How does a binder grip a surface where greasy side chains lie among acidic ones? It has to cover the nonpolar patches without stranding charged groups away from water. That is the problem posed by this site of helices, strands and loops on the ribosomal-processing cysteine protease Prp from Agathobacter, and the binder is a nanobody. All structures and binding outcomes here come from computation rather than experiment.

The target sequence is: MIQISIDNDAITIDGHSEDAPHGQSVPCEAVTVLVNTYIASLAEYKEPKYELWSGHFAIKLDLIKYLEGTILTRAFKAGLEMVAQAYPEYISMI

The starting nanobody is: QVQLVESGGGLVQAGGSLRLSCAASGSISGIFLMGWYRQAPGKQRELVAVISSGGRPRYADSVEGRSTISSDNAKNTVYLQLSSLKPEDTAVYYCNAKQFSGRESLSEYNYWGQGTQVTVSS

Co-folded model of the target and the binder:
């Protein structure tokens, strides 16, 4: 189970989909692409400060309140909502 | 694994210029950001310049206007041109590369070179 927490101060993603059907992990790949795209895009504008290790992503939103950061964060949140709706058995919004 | 090989450091007079190079080799797929950090004695390591895999550069305020970061994707090499050097630029300069670990797992690798000394004499 992948757990996604979004509040005004932070975005946190924890967990793995260990039991992917047929040896695939489409929900994990979808979340990974969203996180990687977010980090890479933020890094083009200002050095992001985040935690990233196996099964964990966290970022504090107070350091990314500049224009491009807020736009990228909205897009990231929308992407996370979309994948959570697409894979409700593997991804939980909390 | 990624190996970073740095070159171009040395002693230079104030007002001079220096070009640093960093070649990346090994399993380089997934590197999304490369660049340079520096550390002076008794100080924390600080950003100098980074360049994204798409070629977009970003600079620390302390070197903006007197530095240029560029990449040669064919050689997997990043260059930092420093000009109008000041004694305050004296530091060990480290190449850095950030790499996403894979497509299924939230993780990244962060690679550092061994560092190259830049000394700016007055």
């Amino acid at each position: 189970m992948i757990q996604i927490s979004i509040d005004n101060d932070a975005i946190t993603i924890d967990g793995h989909s260990e039991d992917a059907p047929h040896g695939q992990s489409v929900p994990c790949e979808a979340v990974t692409v969203l996180v990687n795209t977010y980090i890479a895009s933020l890094a083009e504008y200002k050095e992001p400060k985040y935690e990233l290790w196996s099964g964990h992503f966290a970022i504090k939103l107070d350091l990314i309140k500049y224009l491009e950061g807020t736009i990228l964060t909205r897009a990231f949140k929308a992407g996370l909502e979309m994948v959570a709706q697409a894979y409700p058995e593997y991804i939980s919004m909390i | 694994q990624v190996q970073l090989v740095e070159s171009g450091g040395g002693l230079v007079q104030a007002g001079g210029s220096l070009r640093l190079s960093c070649a990346a080799s090994g399993s380089i797929s997934g590197i999304f950001l490369m660049g340079w950090y520096r550390q002076a004695p008794g100080k924390q390591r600080e950003l100098v310049a980074v360049i994204s895999s798409g070629g977009r550069p970003r600079y620390a305020d302390s070197v903006e206007g007197r530095s240029t970061i560029s990449s040669d994707n064919a050689k997997n090499t990043v260059y930092l041109q420093l000009s109008s050097l000041k004694p305050e630029d004296t530091a060990v300069y480290y190449c850095n590369a950030k790499q996403f670990s894979g497509r299924e797992s939230l993780s990244e690798y962060n690679y550092w070179g061994q560092g190259t000394q830049v000394t700016v004499s007055s």

Residues are numbered sequentially along each chain, without an antibody numbering scheme. Each mutant is compared with the parent sequence, meaning the best design so far.

What does L33Y do in the nanobody's first binding loop, CDR1? Predicted binding is weaker. The leucine rests against target A43, while the mutant has no reliable modelled pose. A tyrosine ring may be too bulky there.

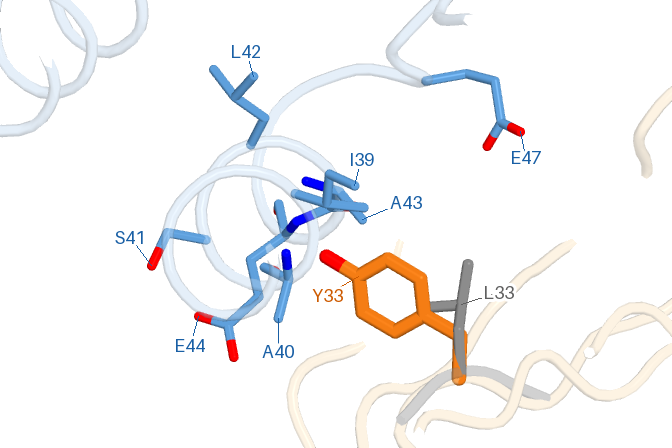
L33Y, overlaid on the parent's pose near target A43, E44 and E47, with the old side chain gray, the new one orange and target residues blue. Dashes in these pictures mark polar contacts in a single prediction; the text counts only contacts that most of the models share.

How does E108W fare in CDR3? It is predicted to be strongly deleterious. The glutamate hydrogen-bonds to target Y50 and lies against Y50 and L52. Tryptophan yields no trustworthy pose, perhaps because it replaces a hydrogen-bond acceptor with a large, rigid ring.

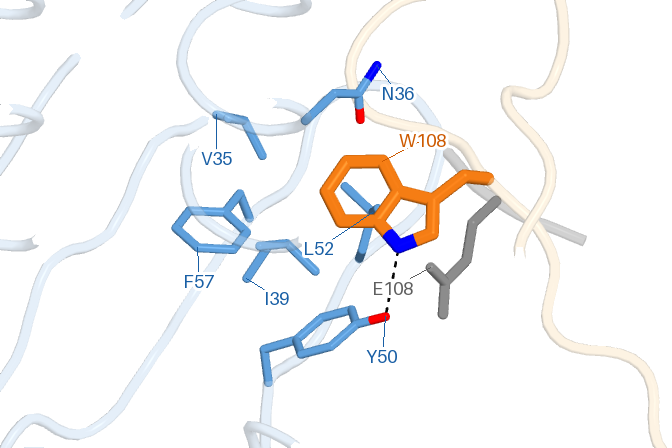
E108W beside target Y50 and L52.

What about G54R, in CDR2? Predicted affinity is higher. The glycine has no steady contact, whereas arginine forms a salt bridge with target E44. Placing a positive charge beside this acid probably explains the gain, and G54R joins the parent sequence.

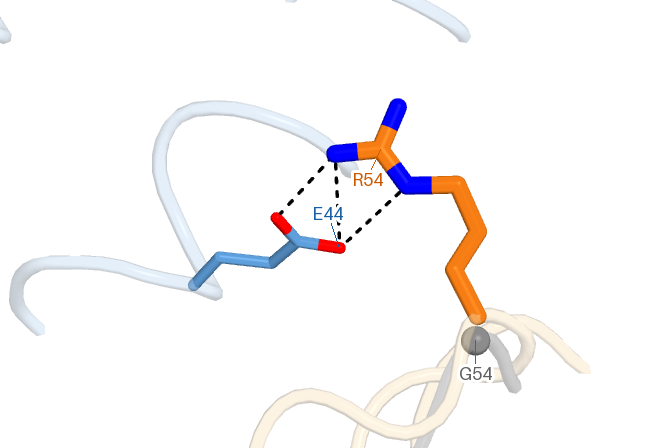
G54R with target E44.

What follows from adding a hydroxyl in CDR3 with F100Y? The mutant is a much poorer predicted binder. The phenylalanine covers target N36, I39, A40 and L52, but tyrosine cannot be placed with confidence. This largely nonpolar patch may offer the hydroxyl neither room nor a partner.

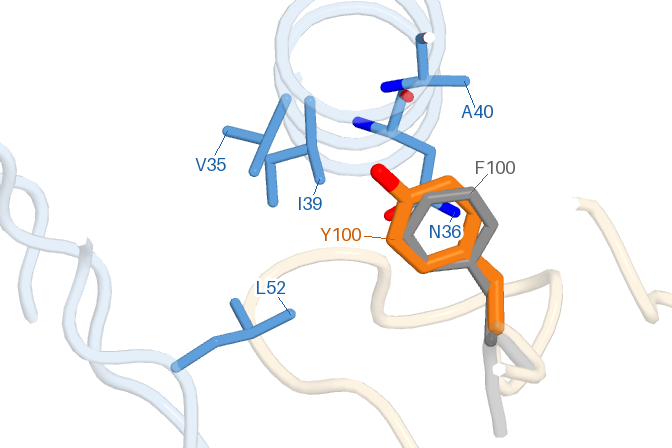
F100Y, overlaid on the parent's pose near target N36, I39, A40 and L52.

How does R103I, also in CDR3, compare? Predicted binding is stronger. Arginine's salt bridge with target E29 gives way to isoleucine packing on target V33. Binder G102 gains a backbone hydrogen bond to target N36, and binder E104 stops pressing on the like-charged E29. Together these plausibly outweigh the lost ion pair, and R103I is kept.

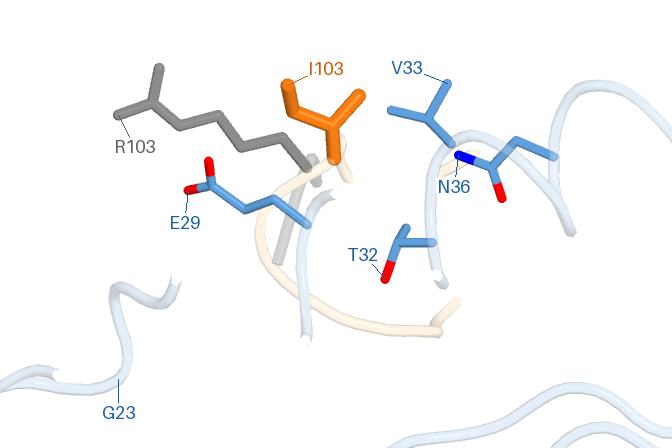
R103I near target E29, V33 and N36.

What happens with R58N, beside the other CDR2 contacts? Predicted affinity is lower. Arginine hydrogen-bonds to the backbone of target A43 and stretches along target Y45, K46 and E47. Asparagine keeps the hydrogen bond but packs only on K46, and binder L33 leaves A43. Fresh packing by binder L47 and R54 apparently cannot make up the difference.

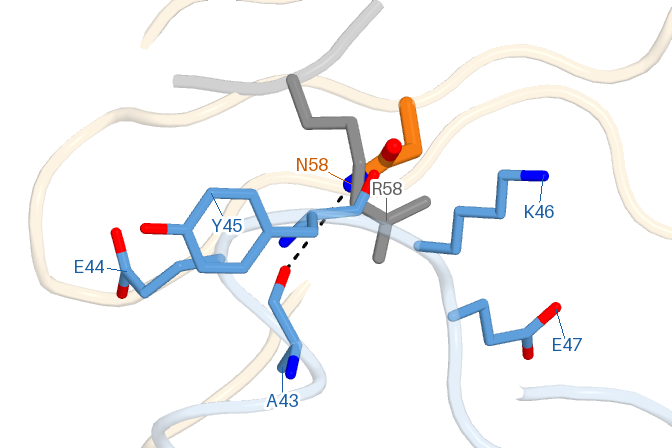
R58N alongside target A43 through E47.

What is the effect of L106Y in CDR3? Predicted binding is much weaker. Leucine nestles among target T32, V35, L52, G55 and H56, with backbone hydrogen bonds to target T32 and S54. Tyrosine reaches target I13 and V31 and hydrogen-bonds to the backbone of target G15, but loses V35 and the S54 bond, while binder F100 parts from L52. Burying a hydroxyl may cost more than its new bond repays.

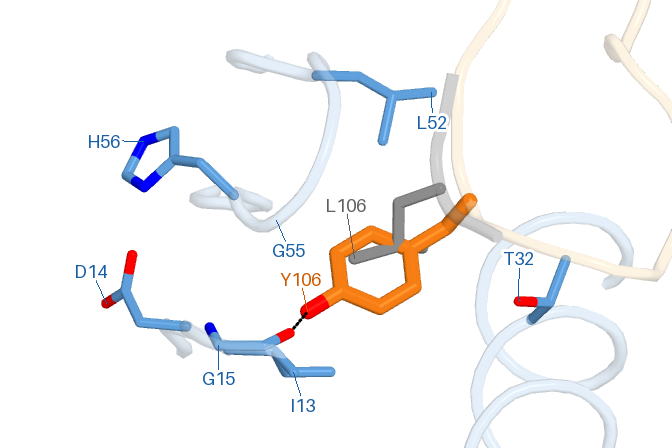
L106Y among target I13, G15, T32, L52 and H56.

How does the nanobody respond to F32D in CDR1? The mutation is predicted to be highly deleterious. Phenylalanine lies on target I39 and A40, and no dependable pose emerges with aspartate. A small, charged side chain is presumably a poor cover for these hydrocarbon groups.

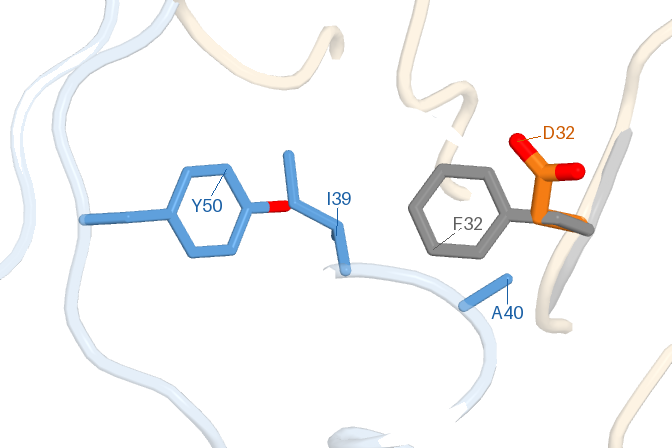
F32D, overlaid on the parent's pose near target I39 and A40.

Where does F100N leave the design? Predicted affinity is far lower. The ring that spans target N36, I39, A40 and L52 is gone, and the model finds no convincing arrangement. Like tyrosine, asparagine brings polarity to a patch that seems to prefer hydrocarbon.

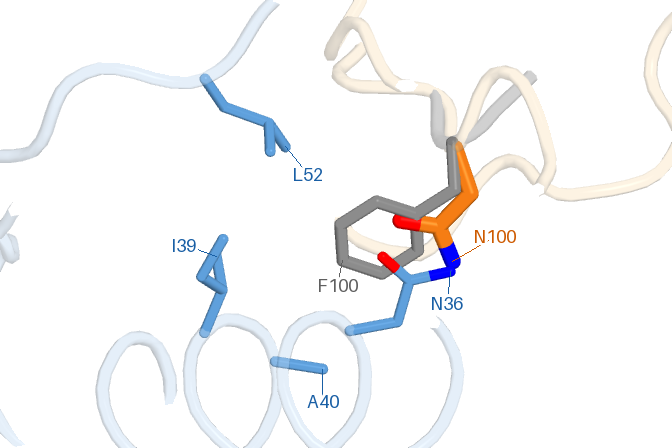
F100N, overlaid on the parent's pose near target N36, I39, A40 and L52.

What if position 32 takes an aliphatic side chain, as in F32L? This is a far poorer predicted binder, with an uncertain pose. Leucine is nonpolar, so hydrophobicity alone seems insufficient over target I39 and A40. The breadth of the phenyl ring may matter too.

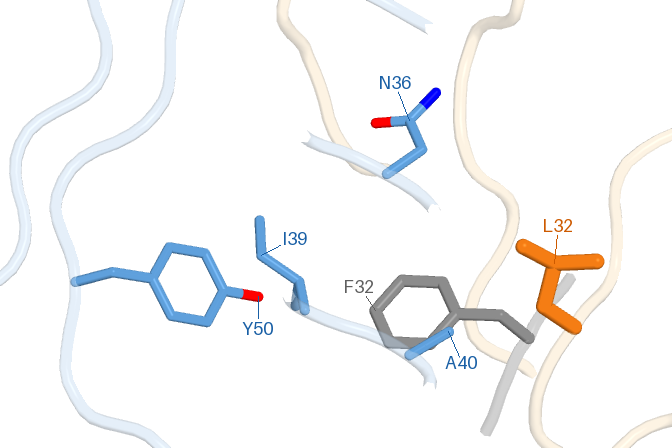
F32L near target I39 and A40.

What does G102L bring to CDR3? Predicted binding is weaker. Glycine's backbone hydrogen bond to target N36 disappears, and leucine finds no lasting contact. Binder S105 gains a hydrogen bond to target E29, but binder I103 and L106 lose their packing on target V33 and T32, respectively. Glycine probably permits a loop shape that leucine disturbs.

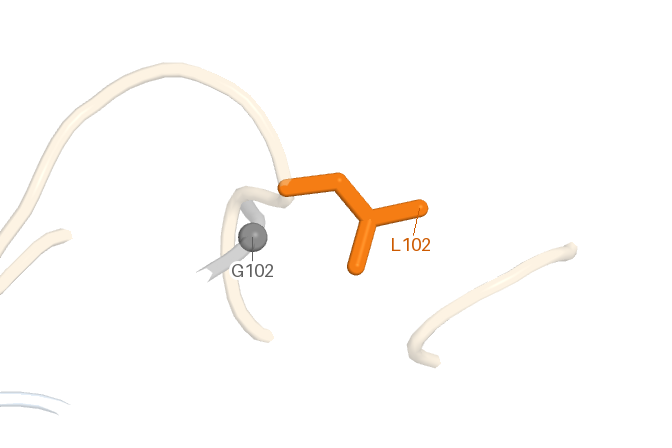
G102L, with no target residue close enough to be drawn.

How does glutamine compare with arginine in R58Q? It is predicted to be deleterious. Glutamine retains the contacts with target A43, Y45, K46 and E47 and adds a hydrogen bond to the E47 backbone. Nearby packing shifts, however: binder L33 moves from A43 to E47, binder S52 stops packing on target E44, and binder R54 loses its salt bridge. As with asparagine, a shorter, neutral side chain seems to unsettle this acidic region.

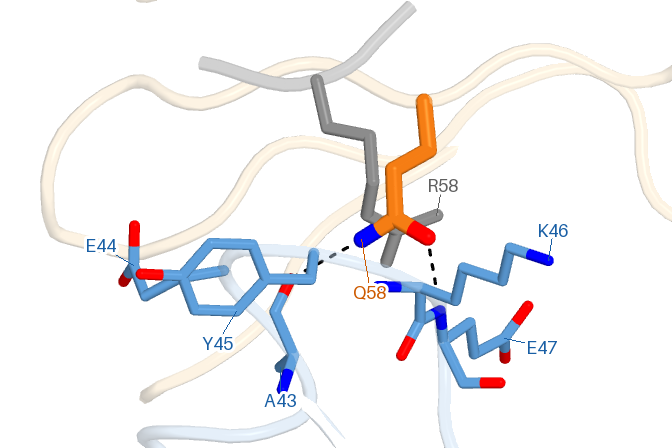
R58Q alongside target A43 through E47.

What does F100Y do now that the parent sequence carries R103I? Predicted affinity is again much lower. Phenylalanine still covers target N36, I39, A40 and L52, and tyrosine still gives no credible pose, so the nearby mutation has not visibly changed this preference.

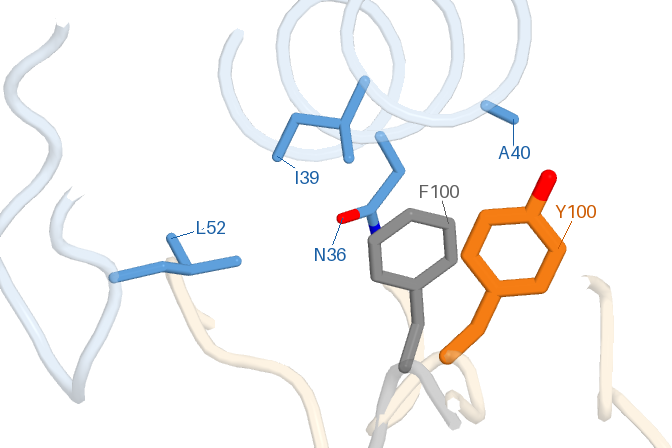
F100Y near target N36, I39, A40 and L52.

What comes of shortening a side chain with L106V? The mutant is a poorer predicted binder. Valine keeps target T32, V35, L52 and H56, but loses target G55 and the backbone bond to target S54. It probably underfills the pocket, and a new contact between binder E104 and target G23 does not compensate.

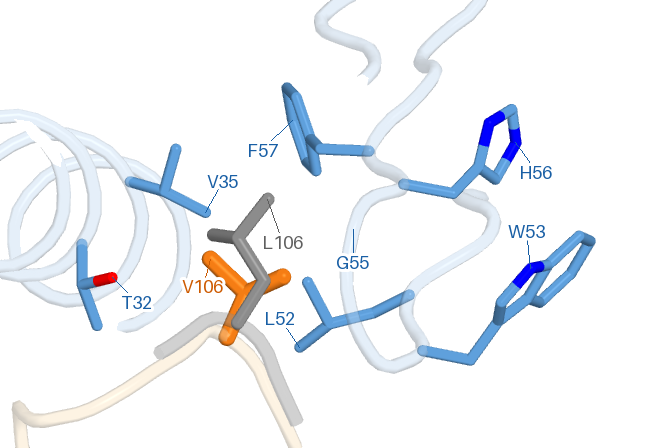
L106V among target T32, V35, L52, G55 and H56.

And what of L106F? Predicted binding is stronger. Phenylalanine keeps all of leucine's packing partners and adds target I13, V31 and F57, although the backbone hydrogen bonds are no longer seen. Read with valine and tyrosine, this suggests a pocket that rewards bulk provided it is nonpolar. L106F enters the parent sequence.

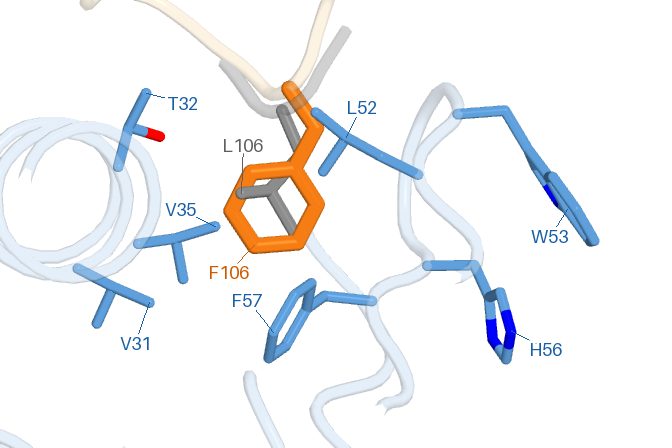
L106F among target V31, T32, V35, L52, H56 and F57.

How much does swapping isomers matter in L33I? Predicted affinity is far lower. Both side chains touch target A43, so the contacts do not explain the drop. Given the tyrosine result, this position may be sensitive to shape.

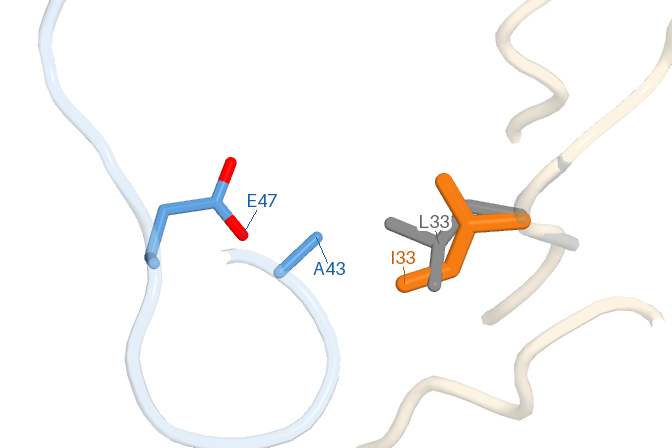
L33I near target A43 and E47.

How does R58N behave with L106F in place? It is predicted to be strongly deleterious. In this parent sequence, arginine also forms a salt bridge with target E47, whereas asparagine holds only target K46. Binder F32, L33 and S52 lose packing on target A40, A43 and E44, respectively, despite new contacts by binder L47, V50 and R54. Arginine's reach and charge appear to steady this whole side of the interface.

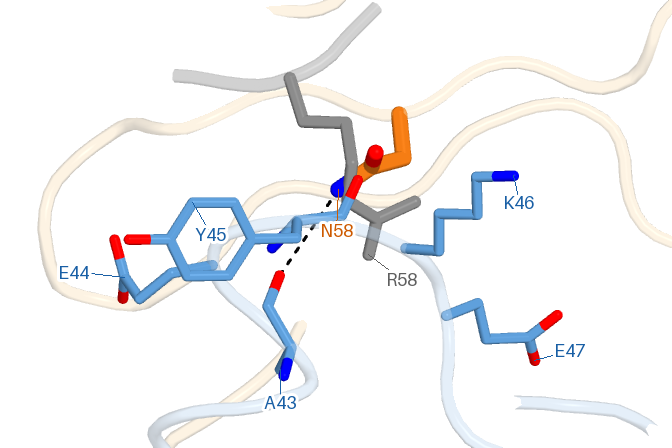
R58N beside target A43, Y45, K46 and E47.

What results from F100L? Predicted binding is much weaker. Leucine touches target N36 and I39 just as phenylalanine does in this parent sequence, and binder F32 even gains target A43. The contacts leave the loss unexplained, though the three substitutions here suggest a need for a flat, wholly nonpolar ring.

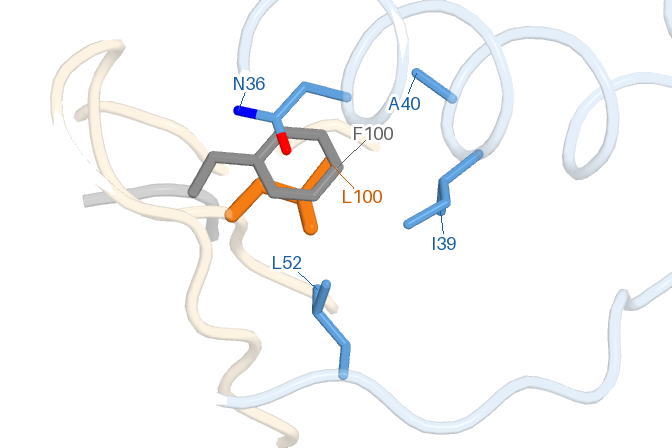
F100L near target N36 and I39.

How does F32D fare on the current parent sequence? It remains a far poorer predicted binder. Removing the ring from target I39 and A40 again leaves no well-defined pose, so the improvement at position 106 does not seem to make F32 dispensable.

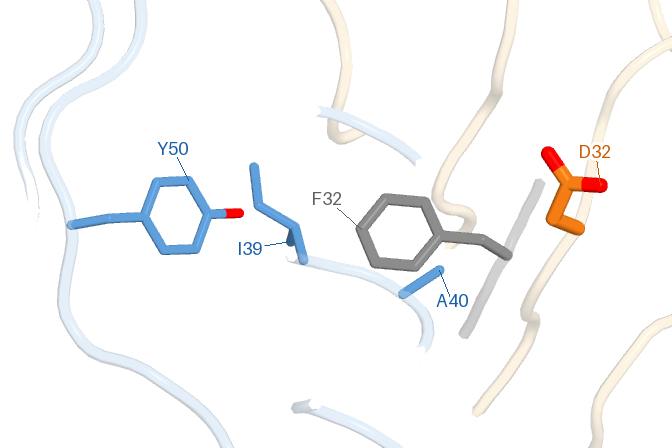
F32D near target I39 and A40.

The best design overall carries G54R+R103I+L106F. Its predicted binding is much stronger than that of the starting nanobody, and its modelled interface is moderately confident.

Its sequence is: QVQLVESGGGLVQAGGSLRLSCAASGSISGIFLMGWYRQAPGKQRELVAVISSRGRPRYADSVEGRSTISSDNAKNTVYLQLSSLKPEDTAVYYCNAKQFSGIESFSEYNYWGQGTQVTVSS

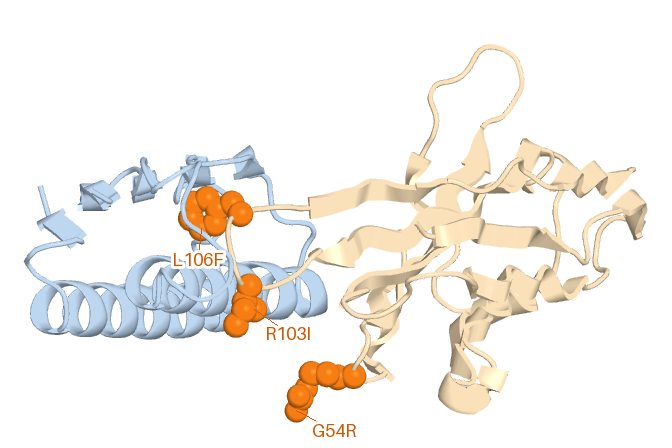
The final complex, with the target pale blue, the binder pale orange and the side chains from G54R+R103I+L106F as orange spheres.

For this target, the predictions favor a nonpolar core of phenylalanines: binder F32 over target I39 and A40, binder F100 against target N36 and I39, and binder F106 in the pocket lined by target I13, V31, V35, L52 and F57. They also favor binder L33 on target A43, binder I103 on target V33, and glycine at 102, whose backbone bonds to target N36.

At the polar margins, they favor binder R58 along target A43 through E47 and binder E108 bonded to target Y50. Arginine is preferred to glycine at 54, although its salt bridge with target E44 is not seen in the final model. Binder S52 and R56 also engage E44 but are untested. The predictions argue against adding hydroxyls to the core, shrinking its side chains, reshaping L33, putting bulky residues at 102 or 108, and replacing R58 with a shorter, neutral side chain.